# Design review: a minibinder for a DUF6291 protein

The site on this DUF6291 domain-containing protein from Eubacteriales is a largely helical surface where aromatic and aliphatic side chains lie among small polar ones, with charged groups close by. A binder has to cover the nonpolar patches while leaving the polar groups a hydrogen-bonding partner or access to water.

Target sequence: MAKKKRATWWKMLYFQRATIESISNEDAGSGLKAAFRYFDGEEITPDDLTPQAFTAFCVMKPYIDESMRNYEDAVKNGRNGAAKRWE

Starting binder, 69 residues: SPFYEYIERRAAEGDPVAQILLIYLDAVRENKSRGVKPDLFIDADGDIVVEVKRPGKPVEIHRQPVPNQ

Structure prediction before any mutation:
Amino acid sequence: MAKKKRATWWKMLYFQRATIESISNEDAGSGLKAAFRYFDGEEITPDDLTPQAFTAFCVMKPYIDESMRNYEDAVKNGRNGAAKRWE
Amino acid sequence: SPFYEYIERRAAEGDPVAQILLIYLDAVRENKSRGVKPDLFIDADGDIVVEVKRPGKPVEIHRQPVPNQ
């Protein structure tokens, strides 16, 4: 049986540079890892992130969501092989 | 969304980091109108800064110190 299909990428926009450049490498890395955890379906809370790492995650999250939504829309429009996503 | 509900709850509880990040997230949702340009960064003093540019209006600037950093 086919597993659920999901997006395999998300976009990063150049304006997000201001956030990433304003924080330490450690906080940028923690924020990015949080973005990957979120993309994998994990709920992200600030409990294990510095405020700076959480800020970095927050700048990325809307575009992760948009990328996931765009994938879902493409599936609904049949671009991924006509309604075969759930067999 | 569970994330948005979380941020709204933390902001309602008085968490100033959640409050300023919610301003940014709301501005991103408005960006769909193509007229709102939000920026989010940490300034030299360590403050979270959100700048929102709307066409024909002065830049909105929101600034929040970060506790413990």

The starting binder meets the site mainly through two helices and a strand. Its first helix lies against target Phe54, Phe57 and Lys61 and reaches Thr45 and Pro46. Its second follows the target from Phe54 to Tyr63, while the strand makes backbone hydrogen bonds to target Thr19 and Ser22.

All structures here are modeled, and every effect on binding is a prediction, not a measurement. Each design is made from the running best and compared with it, and its substitutions are carried forward only if it ranks higher.

## The helical face and the adjoining strand

Design 1, Y24Q, is predicted to weaken binding. Binder Tyr24, on the second helix, rests against target Val59, and with glutamine there the binder cannot be placed reliably. A flexible amide is probably a poor replacement for a broad ring against this nonpolar surface.

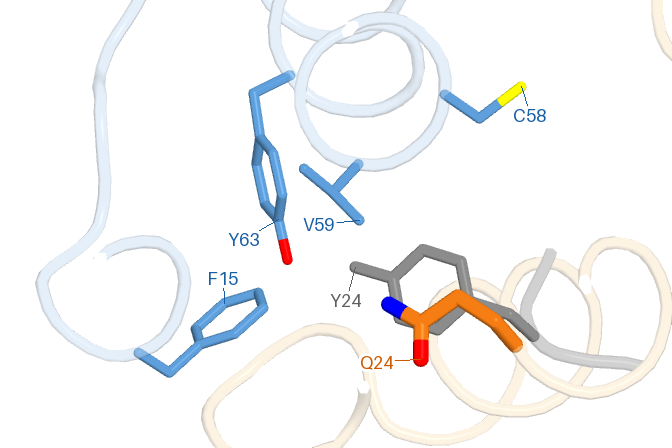
Y24Q near target Phe15, Cys58, Val59 and Tyr63, with the old side chain in gray, the new one in orange and target residues in blue. Throughout, dashed lines are the polar contacts of just the one model drawn; the discussion ignores those that don't recur across predictions.

Design 2, L25Y+F41Y, ranks lower than the start. Binder Leu25 contacts target Pro62, and binder Phe41, on the strand, covers target Ala18. Both substitutions add a hydroxyl at a nonpolar contact, and the first also adds considerable bulk. No dependable model of the complex emerges, so either could be responsible.

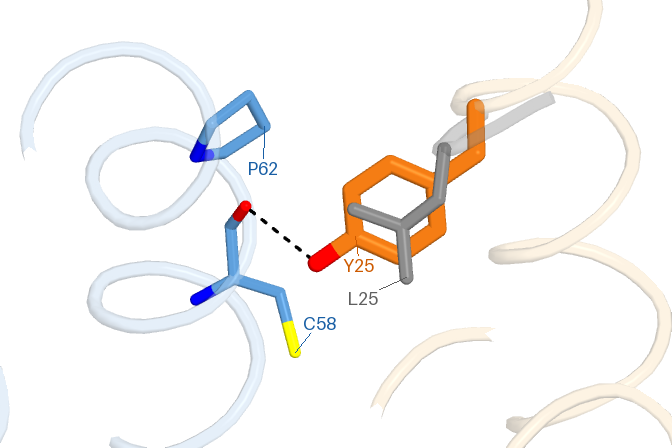
L25Y beside target Cys58 and Pro62.

For design 3, L25A, the predicted effect is negative. Alanine lacks most of the side chain that reaches target Pro62, and the binder's position becomes uncertain. Together with the tyrosine result, this suggests that binder position 25 suits a medium-sized aliphatic group.

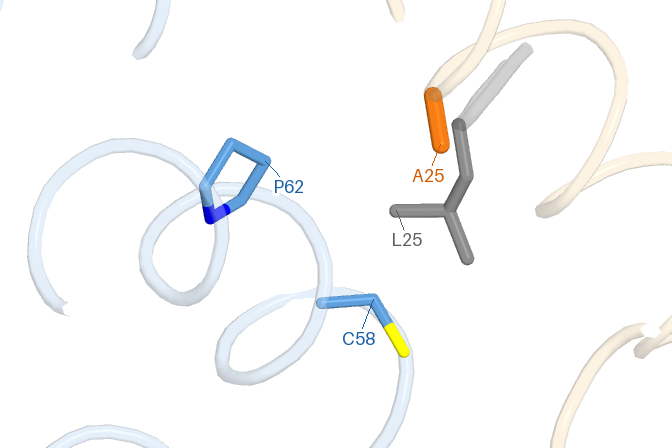
L25A beside target Cys58 and Pro62.

Design 4, Y6T+L40F, is expected to reduce affinity. Binder Tyr6, on the first helix, lies over target Thr45 and Pro46. On the strand, binder Leu40 meets target Thr55 and Val59 while its backbone bonds to Thr19. Threonine may cover too little, or phenylalanine may crowd the strand, but the new complex is too uncertain to show which.

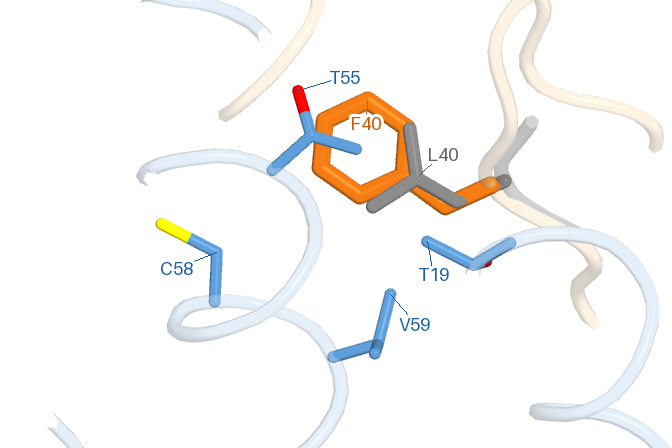
L40F among target Thr19, Thr55, Cys58 and Val59.

Design 5, F3D+F41Y, gives a predicted loss. Binder Phe3, on the first helix, sits against target Phe54, Phe57 and Lys61, and binder Phe41 against target Ala18; the variant has no well-defined binding mode. Burying a carboxylate beside two aromatic rings is likely costly even with a lysine nearby, although F41Y may contribute too.

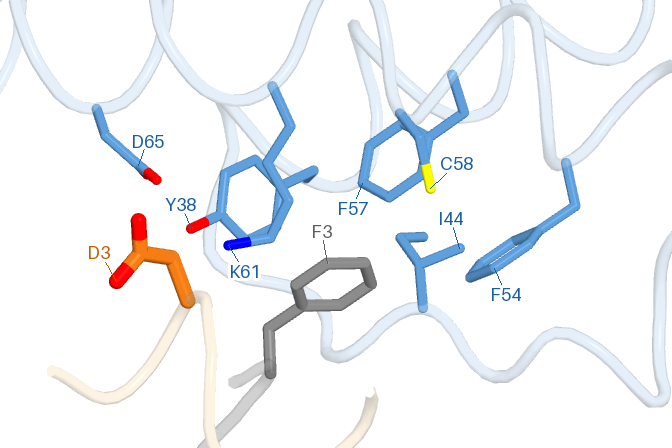
F3D with the target's Tyr38, Ile44, Phe54, Phe57, Cys58, Lys61 and Asp65.

Design 6, L25P+P67V, ranks lower. Binder Leu25 supplies a contact with target Pro62, whereas binder Pro67, in a loop, only grazes target Pro51. The variant yields no trustworthy arrangement. Proline lacks the backbone NH that a helix needs, which makes L25P the likelier cause, though the pair does not isolate it.

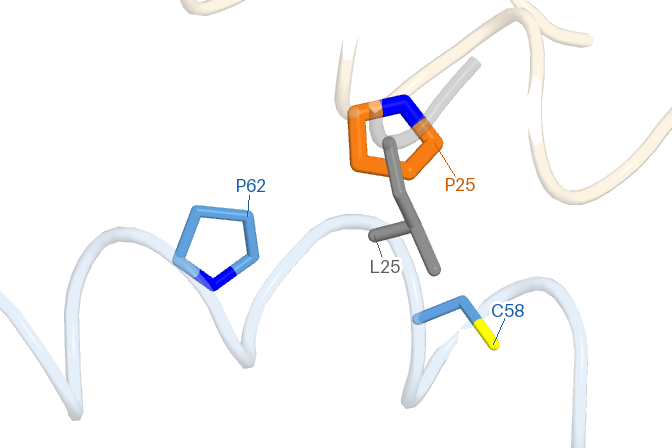
L25P beside target Cys58 and Pro62.

## The start of the strand and the first helix

Design 7, P38Y, brings a large predicted gain and becomes the running best. At the start of the binder's strand, proline scarcely reaches target Phe15, whereas tyrosine settles against it. The second helix also engages more fully: binder Tyr24 adds a contact with target Phe15 and a hydrogen bond to the backbone of target Val59, and binder Leu25 reaches target Cys58. A close approach between the positive charges of binder Lys32 and target Arg69 disappears. The new ring appears to complete an aromatic cluster that seats the whole binder better.

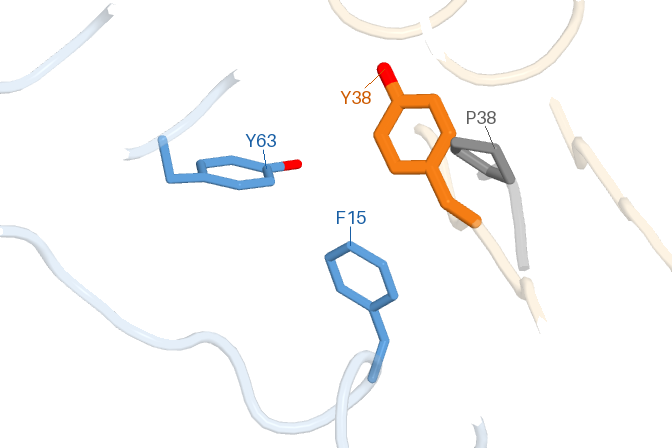
P38Y with target Phe15 and Tyr63.

Design 8, F3L, is predicted to weaken binding greatly relative to the new running best. Leucine keeps the contacts with target Phe57 and Lys61 but loses Phe54. The binder shifts, its Leu25 leaves target Cys58, and its Leu40 loses the backbone-to-backbone hydrogen bond with target Thr19. Hydrophobicity alone seems insufficient at position 3, where the reach and flat face of the ring probably matter.

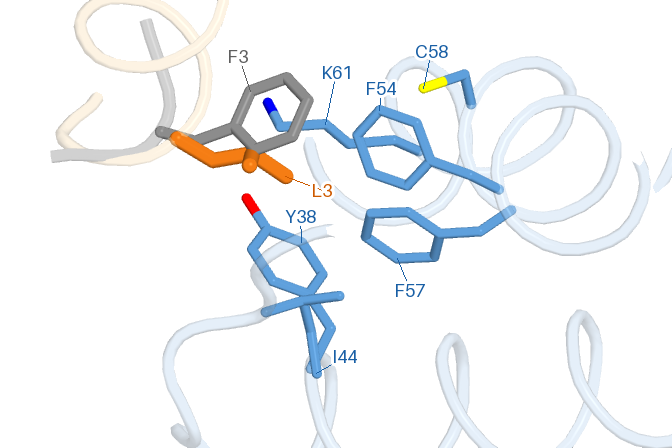
F3L with the target's Tyr38, Ile44, Phe54, Phe57, Cys58 and Lys61.

Design 9, Y6K, ranks lower. Binder position 6 trades its contact with target Pro46 for contacts with Thr45 and Glu43, including a salt bridge to the latter. Binder Arg10 picks up target Pro46 and a salt bridge to Asp47, and binder Tyr38 hydrogen-bonds to target Tyr63. However, binder Leu25 loses target Cys58, and the backbone-to-backbone bond from binder Leu40 to target Thr19 breaks. Peripheral salt bridges, which compete with water, may not repay those losses.

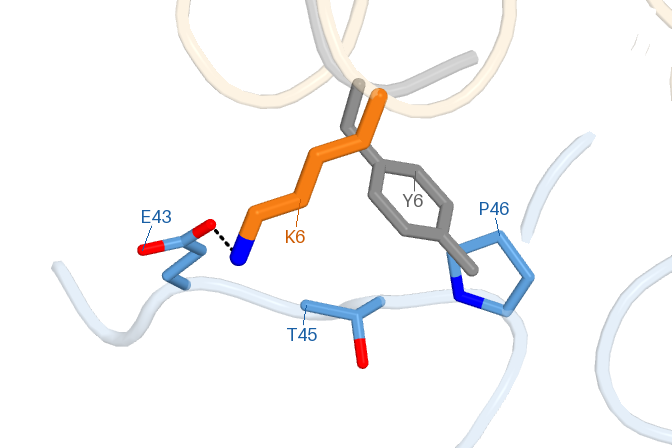
Y6K near target Glu43, Thr45 and Pro46.

## The center of the interface and its rim

Design 10, L21N+V28M, produces a large predicted loss. Both positions are on the binder's second helix, where Leu21 contacts target Phe54, Thr55 and Cys58, and Val28 contacts target Pro62 and Tyr63. The pair makes one contact polar and lengthens the side chain at the other. The binder can no longer be positioned with confidence, so the contacts cannot apportion the effect.

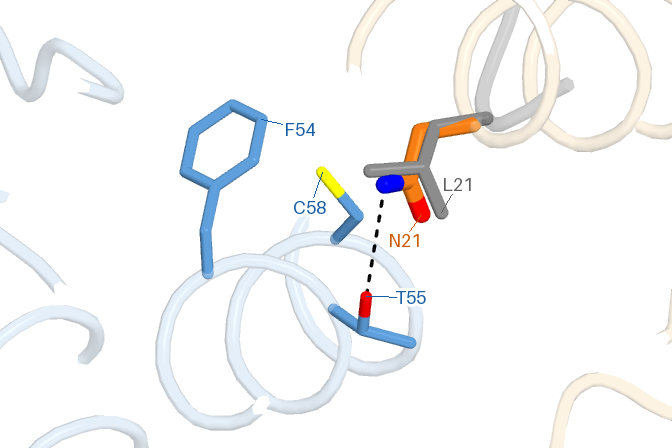
L21N among target Phe54, Thr55 and Cys58.

The predicted effect of design 11, V28M+L40V, is negative. Binder Met28 touches the same target residues as valine, but nearby binder Leu25 loses target Cys58 and Pro62. Binder Val40 keeps the backbone bonds to target Thr19 and the contact with Val59, yet falls short of Thr55. Binder Lys32 again approaches target Arg69. These changes seem to outweigh a new contact from binder Phe3 to target Cys58 and a hydrogen bond from binder Tyr38 to target Tyr63.

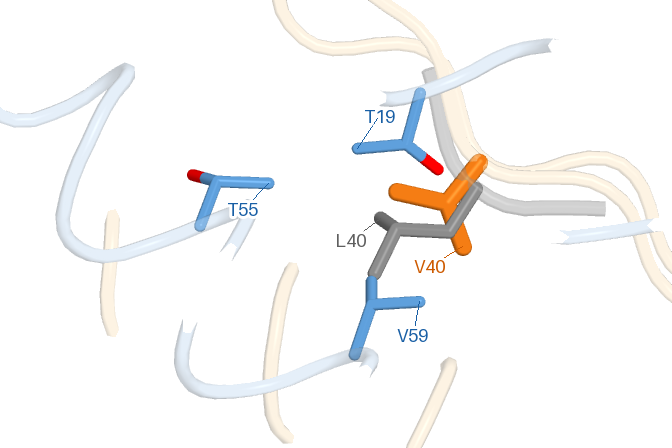
L40V with target Thr19, Thr55 and Val59.

Design 12, Y6K+L21N, is expected to enhance affinity, and both substitutions join P38Y in the running best. Binder Asn21 retains leucine's contacts with target Phe54, Thr55 and Cys58 and adds a hydrogen bond to Thr55. Binder Lys6 keeps target Pro46 and adds Thr45. Elsewhere, binder Arg10 forms a salt bridge with target Asp47, binder Val17 meets target Pro51, and binder Tyr24 reaches target Cys58.

Since Y6K alone ranks lower, asparagine is the favorable difference when Lys6 is present, plausibly because it gives the target's threonine a polar partner without sacrificing packing. The same asparagine appears in the large predicted loss of design 10, so it does not guarantee a gain in other combinations.

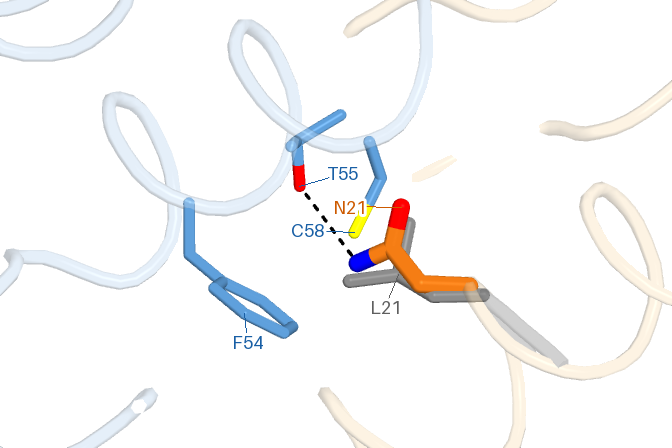
L21N, here paired with Y6K, among target Phe54, Thr55 and Cys58.

Design 13, N21Q+F41L, ranks far lower than this running best. Binder Gln21 still hydrogen-bonds to target Thr55 but no longer fits closely against it, while binder Leu41 preserves the contact with target Ala18. Binder Val17 loses target Pro51, and binder Tyr24 loses target Cys58 and Pro62, although binder Phe3 gains Cys58. Glutamine's extra methylene may push the second helix outward, but a cost from removing the ring at position 41 cannot be excluded.

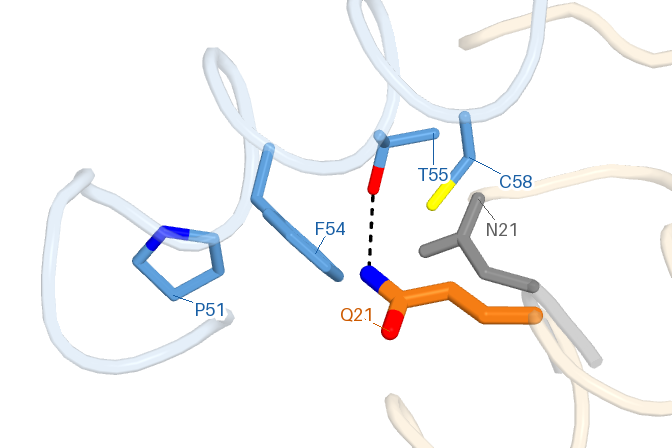
N21Q with target Pro51, Phe54, Thr55 and Cys58.

Design 14, R10Q, leaves predicted affinity essentially unchanged, so arginine stays. On the binder's first helix, the salt bridge to target Asp47 gives way to a hydrogen bond with the same residue and a contact with target Pro46. A neutral polar partner apparently serves this part of the rim about as well as a charged one.

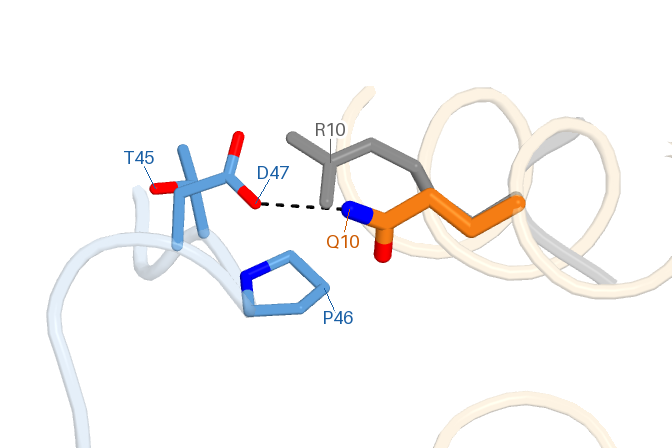
R10Q near target Thr45, Pro46 and Asp47.

Design 15, N21D+V28W, is expected to reduce affinity sharply, and its placement on the target is unresolved. Aspartate has the shape of binder Asn21 but lacks its side-chain hydrogen-bond donor, and it would bring a charge against target Phe54, Thr55 and Cys58. Tryptophan is much larger than the binder valine that touches target Pro62. Either buried charge or crowding could account for the result.

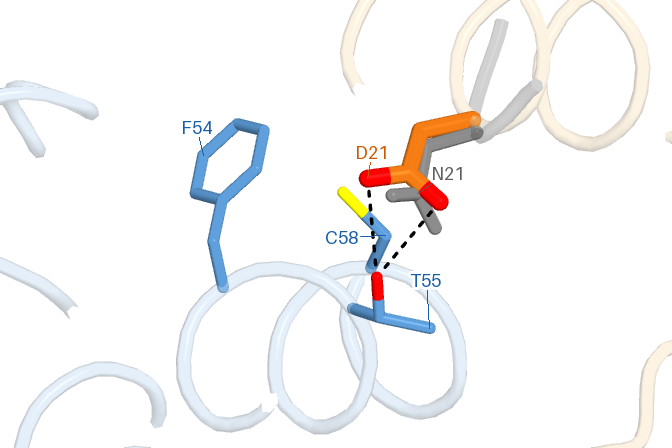
N21D among target Phe54, Thr55 and Cys58.

## The second helix and its flanking contacts

For design 16, N21L+I23Q, the predicted effect is strongly negative. Restoring binder Leu21 keeps the contacts with target Phe54, Thr55 and Cys58 but removes the hydrogen bond. Binder Lys6 also loses target Pro46, and binder Tyr24 loses target Phe15 and Cys58. Binder position 23 has no persistent target contact with either side chain, so any effect it has is presumably indirect, perhaps through the binder's own fold.

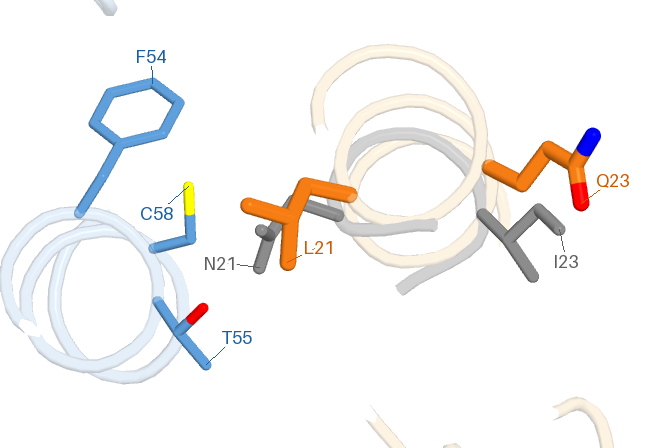
N21L+I23Q with target Phe54, Thr55 and Cys58.

Design 17, K6H+Y24M, shows a large predicted loss. Binder His6 covers target Thr45 and Pro46 as lysine does. Binder Met24 keeps target Cys58 and Val59 but gives up Phe15, Pro62 and the hydrogen bond to the Val59 backbone. Binder Asn21 also loses target Phe54 and binder Ile42 loses target Thr55, while binder Leu40 gains packing against target Thr19. The contacts point toward the missing ring and hydroxyl of tyrosine, though the two substitutions are not separated.

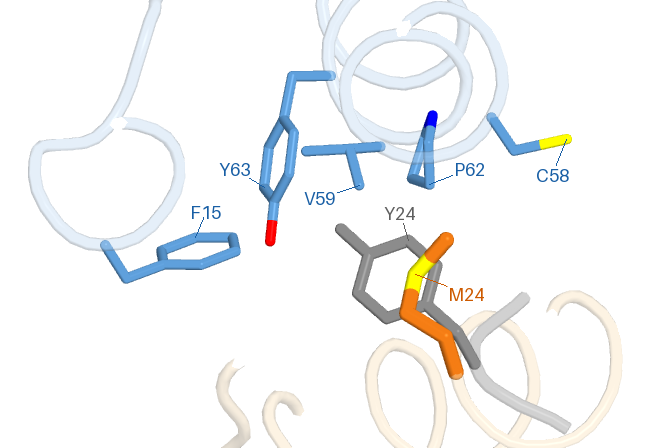
Y24M with target Phe15, Cys58, Val59, Pro62 and Tyr63.

Design 18, K6H+N21L, is predicted to weaken binding. Both binder positions keep their packing partners, but the hydrogen bond to target Thr55 is gone. Binder Tyr24 loses target Cys58, and binder Ile42 moves from target Thr55 to Gln52. The result fits a useful role for the Asn21 amide, with histidine's share unknown. The milder drop than in designs 16 and 17 suggests that I23Q and Y24M carry costs of their own.

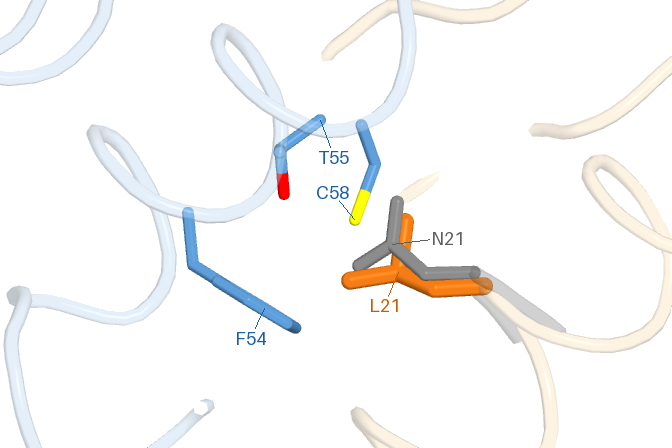
N21L among target Phe54, Thr55 and Cys58.

Design 19, V28M+I42L, ranks far lower. The local contacts do not explain this: binder Met28 keeps target Pro62 and adds Tyr63, while binder Leu42, on the strand, retains target Ile23, Thr55 and the backbone bond to Ser22. Farther away, binder Tyr24 and Tyr38 both lose target Phe15, and binder Leu40 loses its backbone-to-backbone bond with target Thr19. A change of shape at either position may be enough to unseat the aromatic cluster.

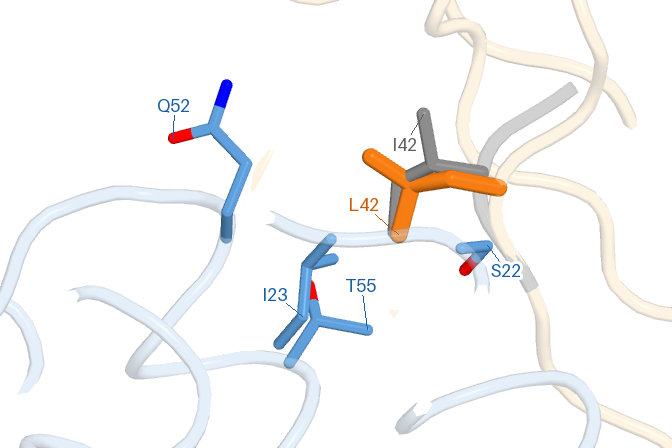
I42L with target Ser22, Ile23, Gln52 and Thr55.

## What the target wants from a binder

The overall best is design 12, which carries Y6K+L21N+P38Y. It ranks far higher than the start, and its interface is predicted with confidence.

Its sequence: SPFYEKIERRAAEGDPVAQINLIYLDAVRENKSRGVKYDLFIDADGDIVVEVKRPGKPVEIHRQPVPNQ

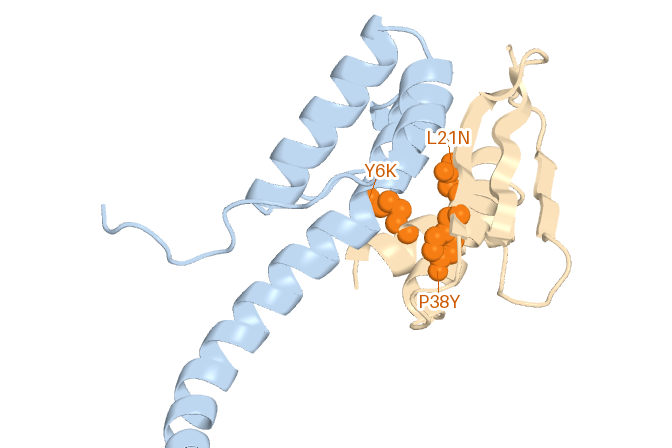
The whole complex, with the target in pale blue, the binder in pale orange and the side chains of Y6K+L21N+P38Y as orange spheres.

The predictions favor aromatic side chains at two patches. Binder Phe3 covers target Phe54 and Phe57, where leucine is a poor substitute. Binder Tyr38 and Tyr24 meet at target Phe15, and Tyr24 also bonds to the backbone of target Val59. Between these patches they favor a short, neutral amide at binder position 21 to partner target Thr55, a preference established only alongside binder Lys6.

Around this core, the favored binder keeps the aliphatic Leu25, Val28, Leu40 and Ile42, along with Phe41 and the strand's backbone bonds to target Thr19 and Ser22. The rim appears more permissive, since arginine and glutamine at binder position 10 rank alike, but added salt bridges do not ensure a predicted gain.

The predictions argue against removing the rings at binder positions 3 and 24 or trimming Leu25 to alanine. Less directly, because the evidence comes from paired substitutions, they disfavor acidic residues at binder positions 3 and 21, larger side chains at 28, proline in the second helix, a polar replacement for Ile23 and reshaping of positions 40 to 42. A substitution can keep all its own contacts while the design loses others, so the packing around target Phe15 and the backbone bond to target Thr19 deserve a check in every new model.